# Sequence variants of a minibinder against an AsnC family regulator

The target is an AsnC family transcriptional regulator from Acidobacteriota, possibly a single domain of it: MPKRDLDDMDRRLLAELGADARLTQVTLAARVGLSRSAVQARLRRLEREGVILGYTLRLGVEKRPGIRAYLLVNGSGPSHDRAVKLLEAFPEVRVADSVSGDIDLVLQVEVERLEDLNRLRDDLARMPGVACTRTLLVLAPRFDRR

The starting design is a 64-residue minibinder: GLEEYDRAAAAGDPAGVSAFLAEHYGPELARAFDNLYADARTPESQRMLYEYIRENLEGFEPLR

Structure prediction before any mutation:
């Protein structure tokens, strides 16, 4: 993320667009108390500076949700960098985080079938420096504010 | 169809669930269940896992 302090108005615009990216600049202006031209200028700047990277769709009702799980990975060697680099080749791994505590890496994964979790676990177990894994299936999403 | 599954799940019998899955859906689904059940440490998470699997089965054809 580029380093920039967002002012209160930038944060309000981002919150409104995060809730509904189809809002017009006129509607945004009315909601945040700016002129349309001021909204336009702020949005162009936020896009240019990389604060807004782009826009996308959330496909809900026509696509079967993927099977989501968290994989907890501990290493057996001195460094996790090699394992992380290898994980980049797995499109099922959506996020990989080094975390504090007893676990070295937490992976957010999405697969099409439950059996695919088996293959992913097997692949991880074969990686150099991976000692053990646990799989925590997302049994029910509770809420997601992203 | 899923009466045997439902009976094993209601009885809290993961071995029975696993055996049903292996027989009717294949060993890989049974292995996936076994791995997930090993980390389902509360009665509530176990119940939710049984239900999750059951709903997943309704999207698949059993082995013939």
């Amino acid at each position: 993320m580029p380093k920039r302090d967002l002012d209160d108005m930038d944060r309000r615009l981002l919150a409104e667009l995060g809730a509904d990216a189809r809002l017009t600049q006129v509607t945004l202006a009315a909601r945040v108390g700016l002129s349309r031209s001021a909204v336009q200028a702020r949005l162009r700047r936020l896009e240019r500076e990389g604060v807004i990277l782009g826009y996308t769709l959330r496909l809900g009702v026509e696509k079967r949700p993927g099977i989501r799980a968290y994989l907890l990975v501990n290493g057996s060697g001195p460094s996790h960098d090699r394992a992380v680099k290898l994980l980049e080749a797995f499109p099922e791994v959506r996020v990989a985080d080094s975390v504090s505590g007893d676990i070295d890496l937490v992976l957010q994964v999405e697969v099409e079938r439950l059996e695919d979790l088996n293959r992913l676990r097997d692949d991880l177990a074969r990686m150099p420096g991976v000692a053990c894994t646990r799989t925590l299936l997302v049994l029910a999403p509770r809420f997601d504010r992203r | 169809g899923l009466e045997e599954y439902d009976r094993a799940a209601a009885a809290g019998d993961p071995a029975g669930v696993s055996a049903f899955l292996a027989e009717h859906y294949g060993p890989e689904l049974a292995r996936a269940f076994d791995n997930l059940y090993a980390d389902a440490r509360t009665p509530e998470s176990q119940r939710m896992l049984y239900e999750y699997i059951r709903e997943n089965l309704e999207g698949f054809e059993p082995l013939r």

The site spans a target helix carrying L114, E115, N118, R121 and D122, a strand running from R134 to L137, and the adjoining loops. Binder helix 3 lies across that helix and strand, making a mix of polar and nonpolar contacts, while binder helix 4 covers the target leucines L114, L137 and L139.

All structures and outcomes here are computed, with the effect of each swap inferred from a predicted interface rather than measured. Each mutant is built on and compared with the baseline, the best design up to that point.

## 1. D39N

D39, on binder helix 3, forms a salt bridge with target R134. Replacing it with the neutral amide is predicted to be tolerated, and the starting design remains the baseline. N39 hydrogen-bonds to the backbone of target T135 and rests against L136, which may make up for the lost charge pair.

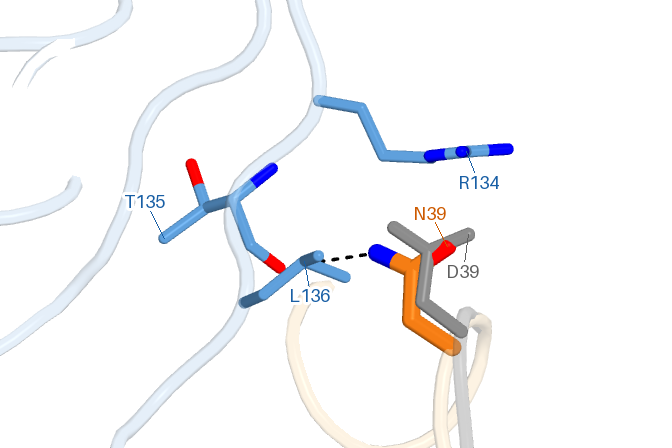
D39N, with the old side chain in gray, the new one in orange, and target R134, T135 and L136 in blue. In every panel, a dashed line is a polar contact in that particular model; the text goes by what most predictions agree on, which may be fewer bonds.

## 2. E28D

Earlier in the same helix, E28 lies against target E115 and hydrogen-bonds to target N118 through side chain and backbone. With aspartate, predicted binding is weaker, so E28 stays. D28 keeps the backbone bond but loses the side-chain one, probably because its carboxylate no longer reaches.

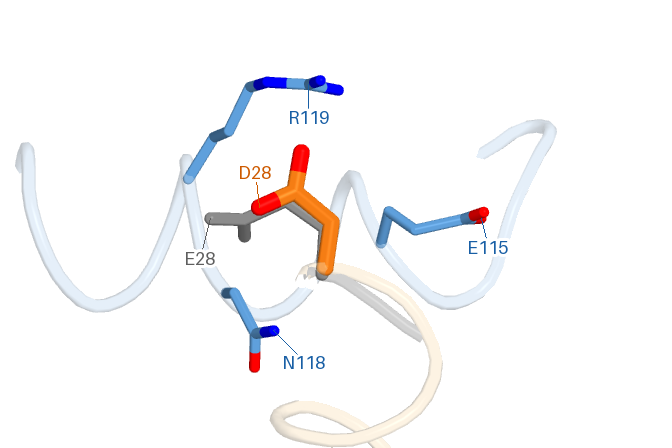
E28D beside target E115, N118 and R119.

## 3. F60E

F60 sits in a binder loop and makes no persistent contact with the target. Glutamate is predicted to improve binding, and F60E joins the baseline. E60 only grazes target R113, so direct contacts explain little. An acid may simply suit this basic neighborhood better than an aromatic ring does.

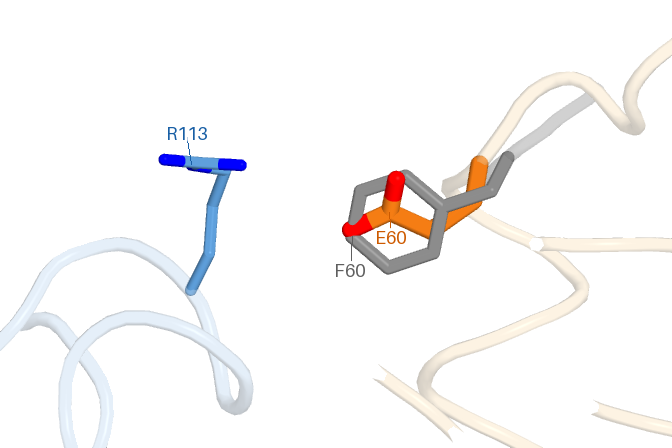
F60E near target R113.

## 4. F20W/N56Y

F20, on binder helix 2, has no regular target partner, while N56, on helix 4, touches target L114. Together the swaps are predicted to boost binding greatly, and both are carried forward.

W20 still makes no lasting contact. Y56, however, lies against target R64, I67, R113 and L114, and hydrogen-bonds to E115 and the L114 backbone. Binder E60 also gains a salt bridge with target R64. The tyrosine looks the likelier contributor, but this mutant cannot separate it from an effect of W20 within the binder.

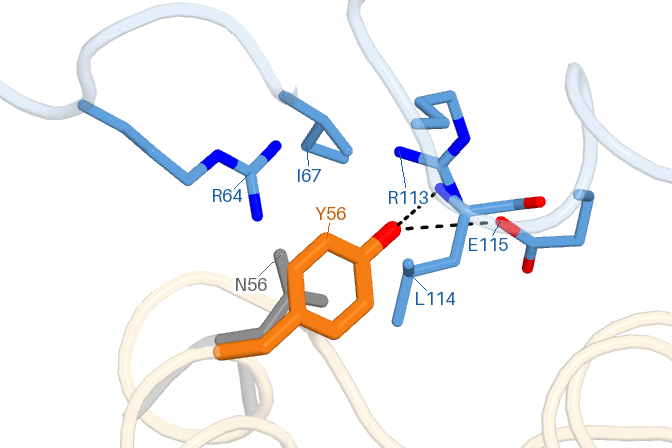
N56Y among target R64, I67, R113, L114 and E115.

## 5. E28H

Histidine replaces the glutamate that touches target E115 and hydrogen-bonds to N118. The swap is predicted to impair binding and is dropped. H28 still meets E115, but its bonds to N118 are gone, as is the one from the binder A32 backbone. Binder N35 picks up a bond to N118, apparently a poor substitute for the original arrangement.

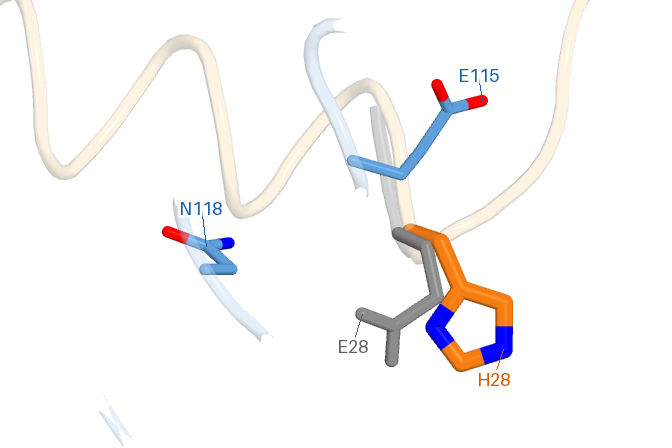
E28H with target E115 and N118.

## 6. E28I/A32L

Binder E28 and A32, a helical turn apart, both hydrogen-bond to target N118, and the alanine also touches target L114. Predicted binding is far weaker with this hydrophobic pair, and neither swap is kept.

I28 retains the backbone bond but cannot make the side-chain one. L32 contacts target L114, L117 and N118, while binder R31, N35 and D39 all lose packing. Extra bulk may be levering helix 3 away, although the effects of the two swaps are entangled.

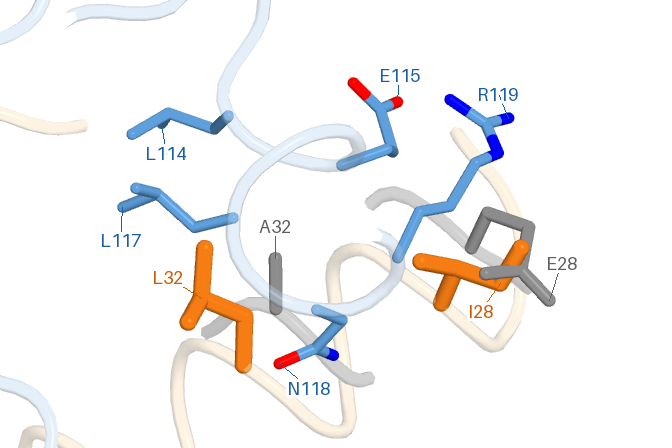
E28I/A32L with target L114, E115, L117 and N118.

## 7. R31K/Y52F

Binder R31 leans on target N118 and pairs with D122, while binder Y52 covers target L137 and L139. These conservative swaps are predicted to diminish binding, leaving the baseline unchanged.

K31 keeps the salt bridge but leaves N118, and binder E28 and A32 lose their bonds to that residue. F52 adds contacts with target I67 and L114. The disturbance around N118 may outweigh the extra packing, though either swap could be responsible.

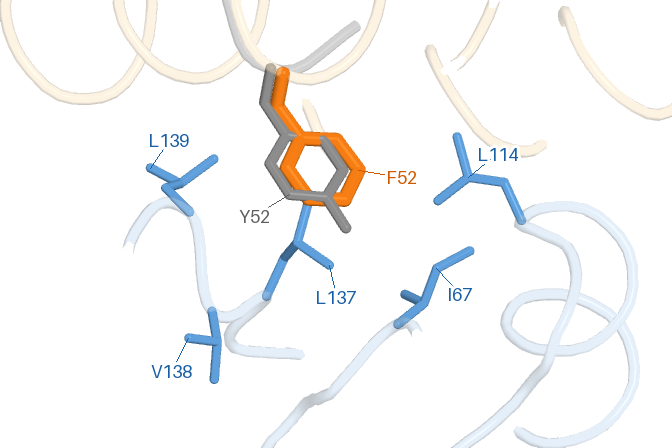
Y52F with target I67, L114, L137 and L139.

## 8. A32T

Binder A32, which touches target L114 and bonds to N118 through its backbone, now changes alone. Threonine is predicted to be damaging, so alanine stays. T32 contacts the same residues, but the hydrogen bonds from binder positions 28 and 32 to N118 disappear. The helices seem to approach too closely here for a branched side chain.

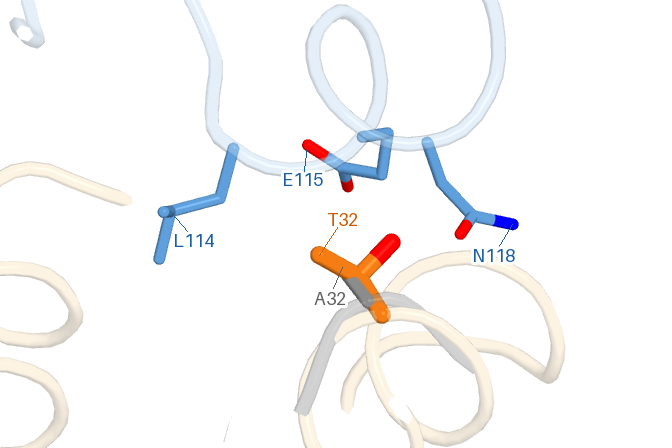
A32T facing target L114, E115 and N118.

## 9. L29R/D39T

Binder L29 contacts target L114 and E115. In the current baseline, binder D39 rests on target R134 and bonds to the T135 backbone. Predicted binding is essentially unchanged in the double mutant, which is not adopted.

R29 trades its L114 contact for a salt bridge with E115, which loses its bond to binder Y56. T39 keeps the T135 bond and touches target L136. Gains and losses may cancel, so neither swap is necessarily neutral alone.

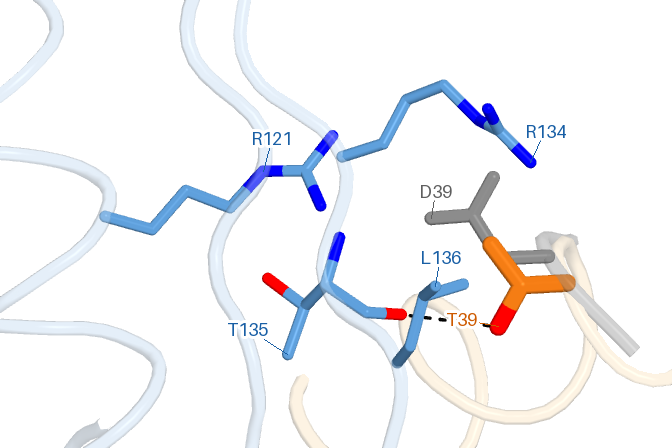
D39T with target R121, R134, T135 and L136.

## 10. Y56F

Binder Y56 sits among target R64, I67, R113 and L114, bonding to E115 and the L114 backbone. Removing just its hydroxyl is predicted to impair binding, and tyrosine is retained. F56 preserves most of the packing but forms no hydrogen bonds, which suggests that the polar tip contributes beyond the ring itself.

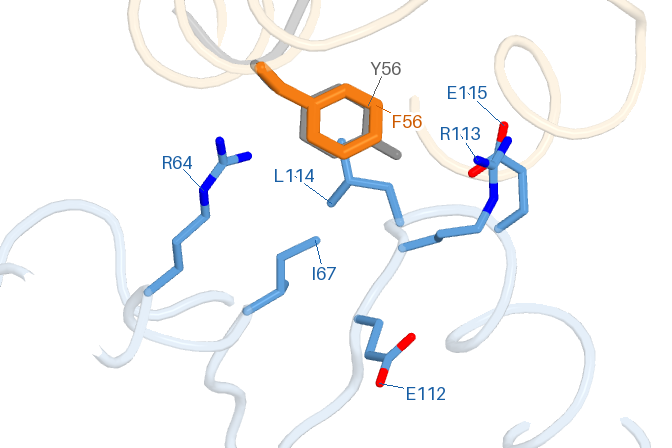
Y56F surrounded by target R64, I67, R113, L114 and E115.

## 11. E60H

By now binder E60 forms salt bridges with target R64 and R113, although it also lies near the like-charged E115. Histidine gives weaker predicted binding and is set aside. H60 merely brushes R113, and binder Y56 loses touch with target R64. Attraction to the arginines appears to matter more than repulsion from E115.

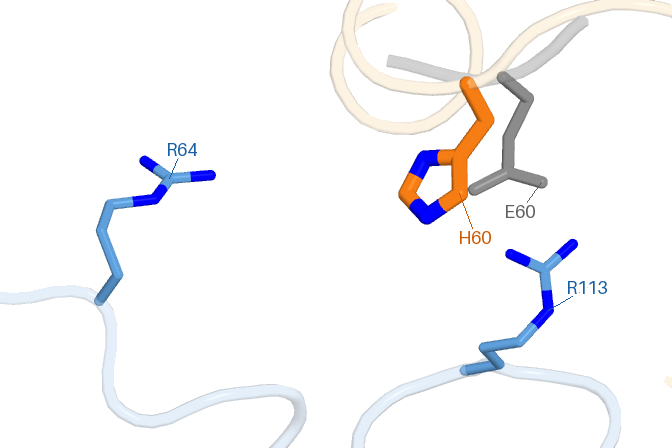
E60H near target R64 and R113.

## 12. D39W

Tryptophan replaces the aspartate that meets target R134 and the T135 backbone. The swap is predicted to diminish binding and goes no further. W39 lies on target R134 and L136 without the backbone bond, and binder N35 loses contact with target R121. Bulk probably cannot replace a polar interaction along this strand.

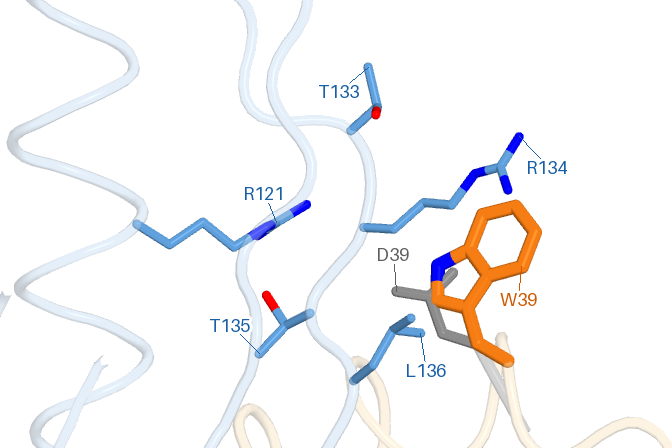
D39W alongside target R121, R134, T135 and L136.

## 13. I53Q

I53, on binder helix 4, makes only glancing contact with target L114. Glutamine is predicted to be severely damaging, so isoleucine stays. Q53 has no consistent target partner, and over on helix 3, binder E28 and R31 lose their interactions with target N118. The small direct contact hardly explains so large an effect. I53 may instead support the packing that positions the binder's helices.

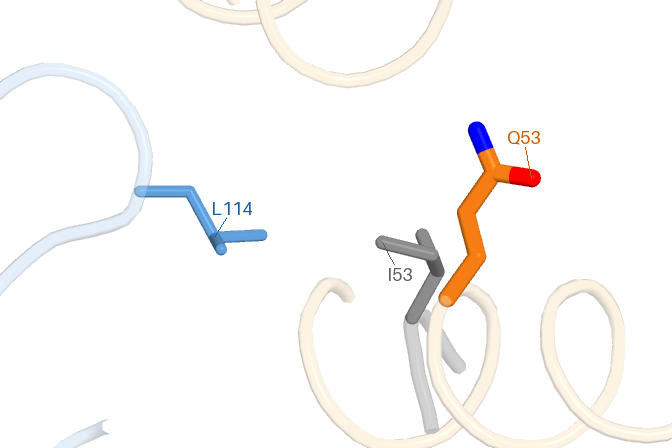
I53Q next to target L114.

## 14. Y52H

Binder Y52 lies over target L137 and L139. With histidine, predicted binding is much weaker, and the baseline stands. H52 touches the same leucines, so the pattern of contacts offers no explanation. A smaller, more polar ring plausibly covers this hydrophobic patch less well.

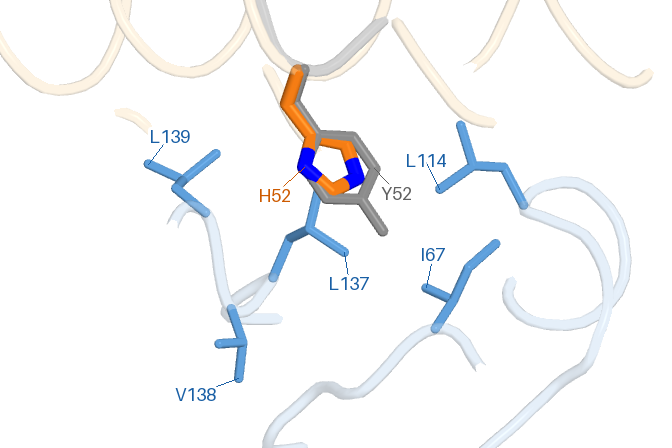
Y52H with target I67, L114, L137 and L139.

## 15. D39E

This swap adds a methylene to binder D39, which rests on target R134 and bonds to the T135 backbone. It is predicted to be advantageous and enters the baseline. E39 gives up the backbone bond but forms a salt bridge with R134 while lying against both R134 and L136. The longer chain seems to allow charge pairing and packing at once.

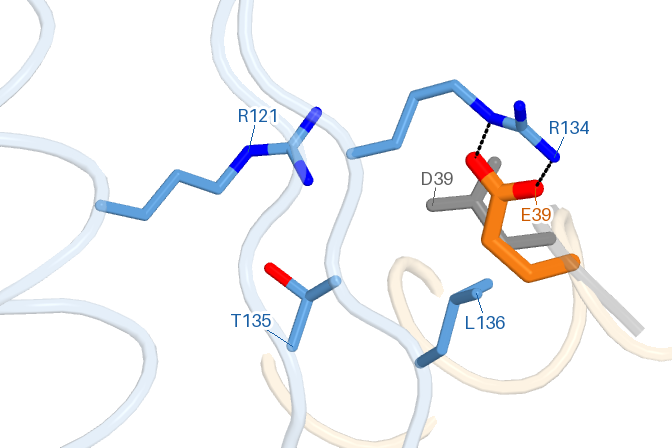
D39E beside target R121, R134, T135 and L136.

## 16. E28R

Arginine reverses the charge of binder E28, which sits against target E115 and bonds to N118. The reversal is predicted to impair binding and is not kept. R28 touches E115 without forming a salt bridge, and the bonds from binder positions 28 and 32 to N118 vanish. Binder Y56 and E60 also lose target R64. As with aspartate and histidine, poorer bonding to N118 is a likely cause.

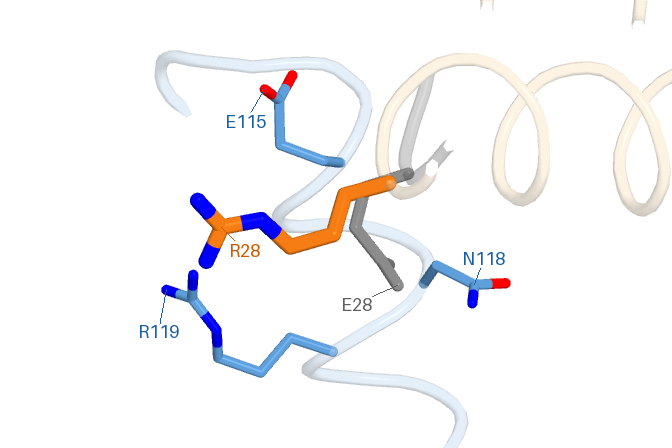
E28R with target E115, N118 and R119.

## 17. Y56Q

The ring of binder Y56 contacts target R64, I67, R113 and L114, and the residue bonds to E115 and the L114 backbone. Predicted binding is weaker with glutamine, so Y56 remains. Q56 hydrogen-bonds to target R64 but packs only against L114. A polar group without the broad ring appears insufficient.

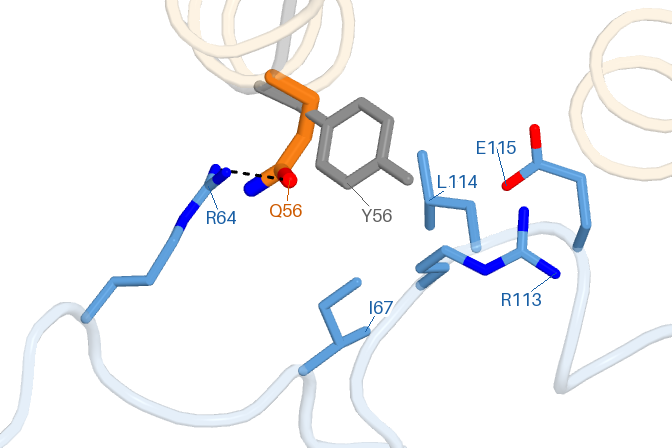
Y56Q among target R64, I67, R113, L114 and E115.

## 18. Y56M

Flexible, nonpolar methionine replaces the same tyrosine, which spans target R64, I67 and R113 to E115. This swap is predicted to diminish binding and is discarded. M56 touches only target L114, and binder E60 loses its salt bridges. Tyrosine may therefore help position the neighboring charged groups as well as making its own contacts.

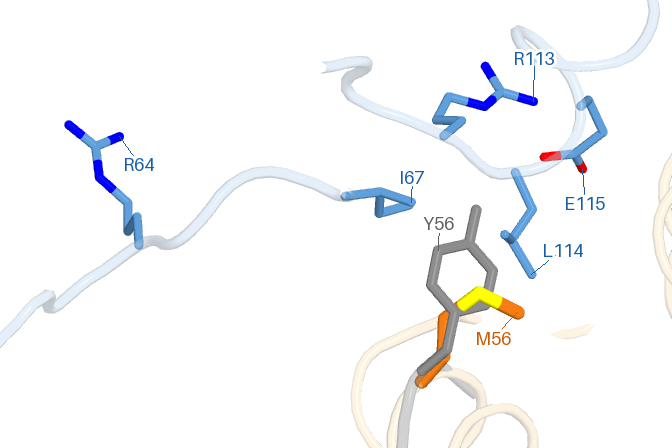
Y56M with target R64, I67, R113, L114 and E115.

## 19. E39Y

Binder E39 pairs with target R134 and lies against it and L136. Tyrosine is predicted to be damaging, and glutamate stays. Y39 keeps the packing but loses the salt bridge, while binder R31 comes near the like-charged target R121. As with tryptophan, an aromatic ring seems a poor exchange for a polar interaction here.

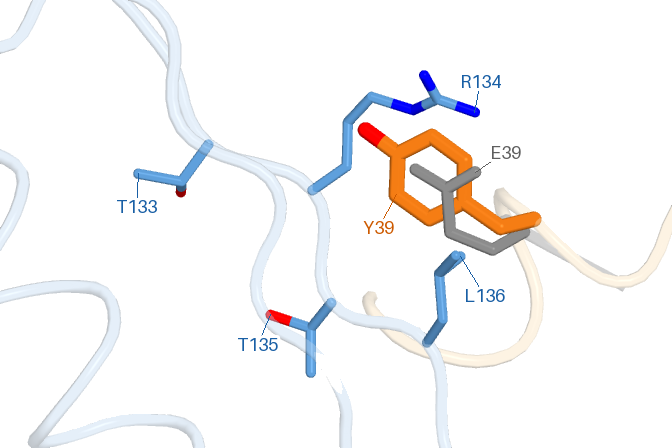
E39Y alongside target T133, R134, T135 and L136.

## The resulting design

The best design overall is mutant 15, which carries F20W/D39E/N56Y/F60E. Its predicted binding is far stronger than that of the starting design, and its interface is modelled with confidence.

Its sequence is: GLEEYDRAAAAGDPAGVSAWLAEHYGPELARAFDNLYAEARTPESQRMLYEYIREYLEGEEPLR

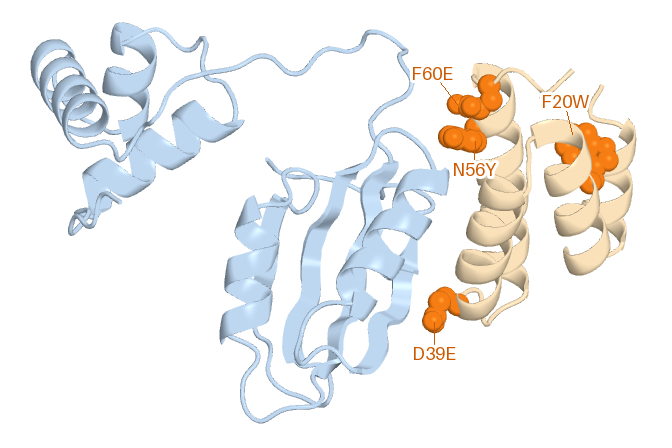
The whole final complex, with the target in pale blue, the binder in pale orange and the side chains changed by F20W/D39E/N56Y/F60E as orange spheres.

## What this target wants from a binder

On binder helix 3, the predictions favor a close, polar fit around target N118: glutamate at 28 for reach and hydrogen bonding, and a small alanine at 32. Binder R31 links N118 with target D122, though it is never varied alone. At binder position 39, glutamate does best, pairing with target R134 while covering L136.

On helix 4, they favor tyrosine at 52 over the target leucines, and tyrosine at 56, where ring and hydroxyl both appear to count. Hydrophobic I53 is worth preserving despite its slight contact. In the following loop, an acid at 60 complements target R64 and R113. The separate contribution of binder W20 is unknown.

The changes to avoid in the binder, on these predictions, are shortening or removing the acid at 28, adding bulk at 32, placing aromatics at 39 or 60, making 52 or 53 more polar, and giving up either the ring or the hydroxyl at 56.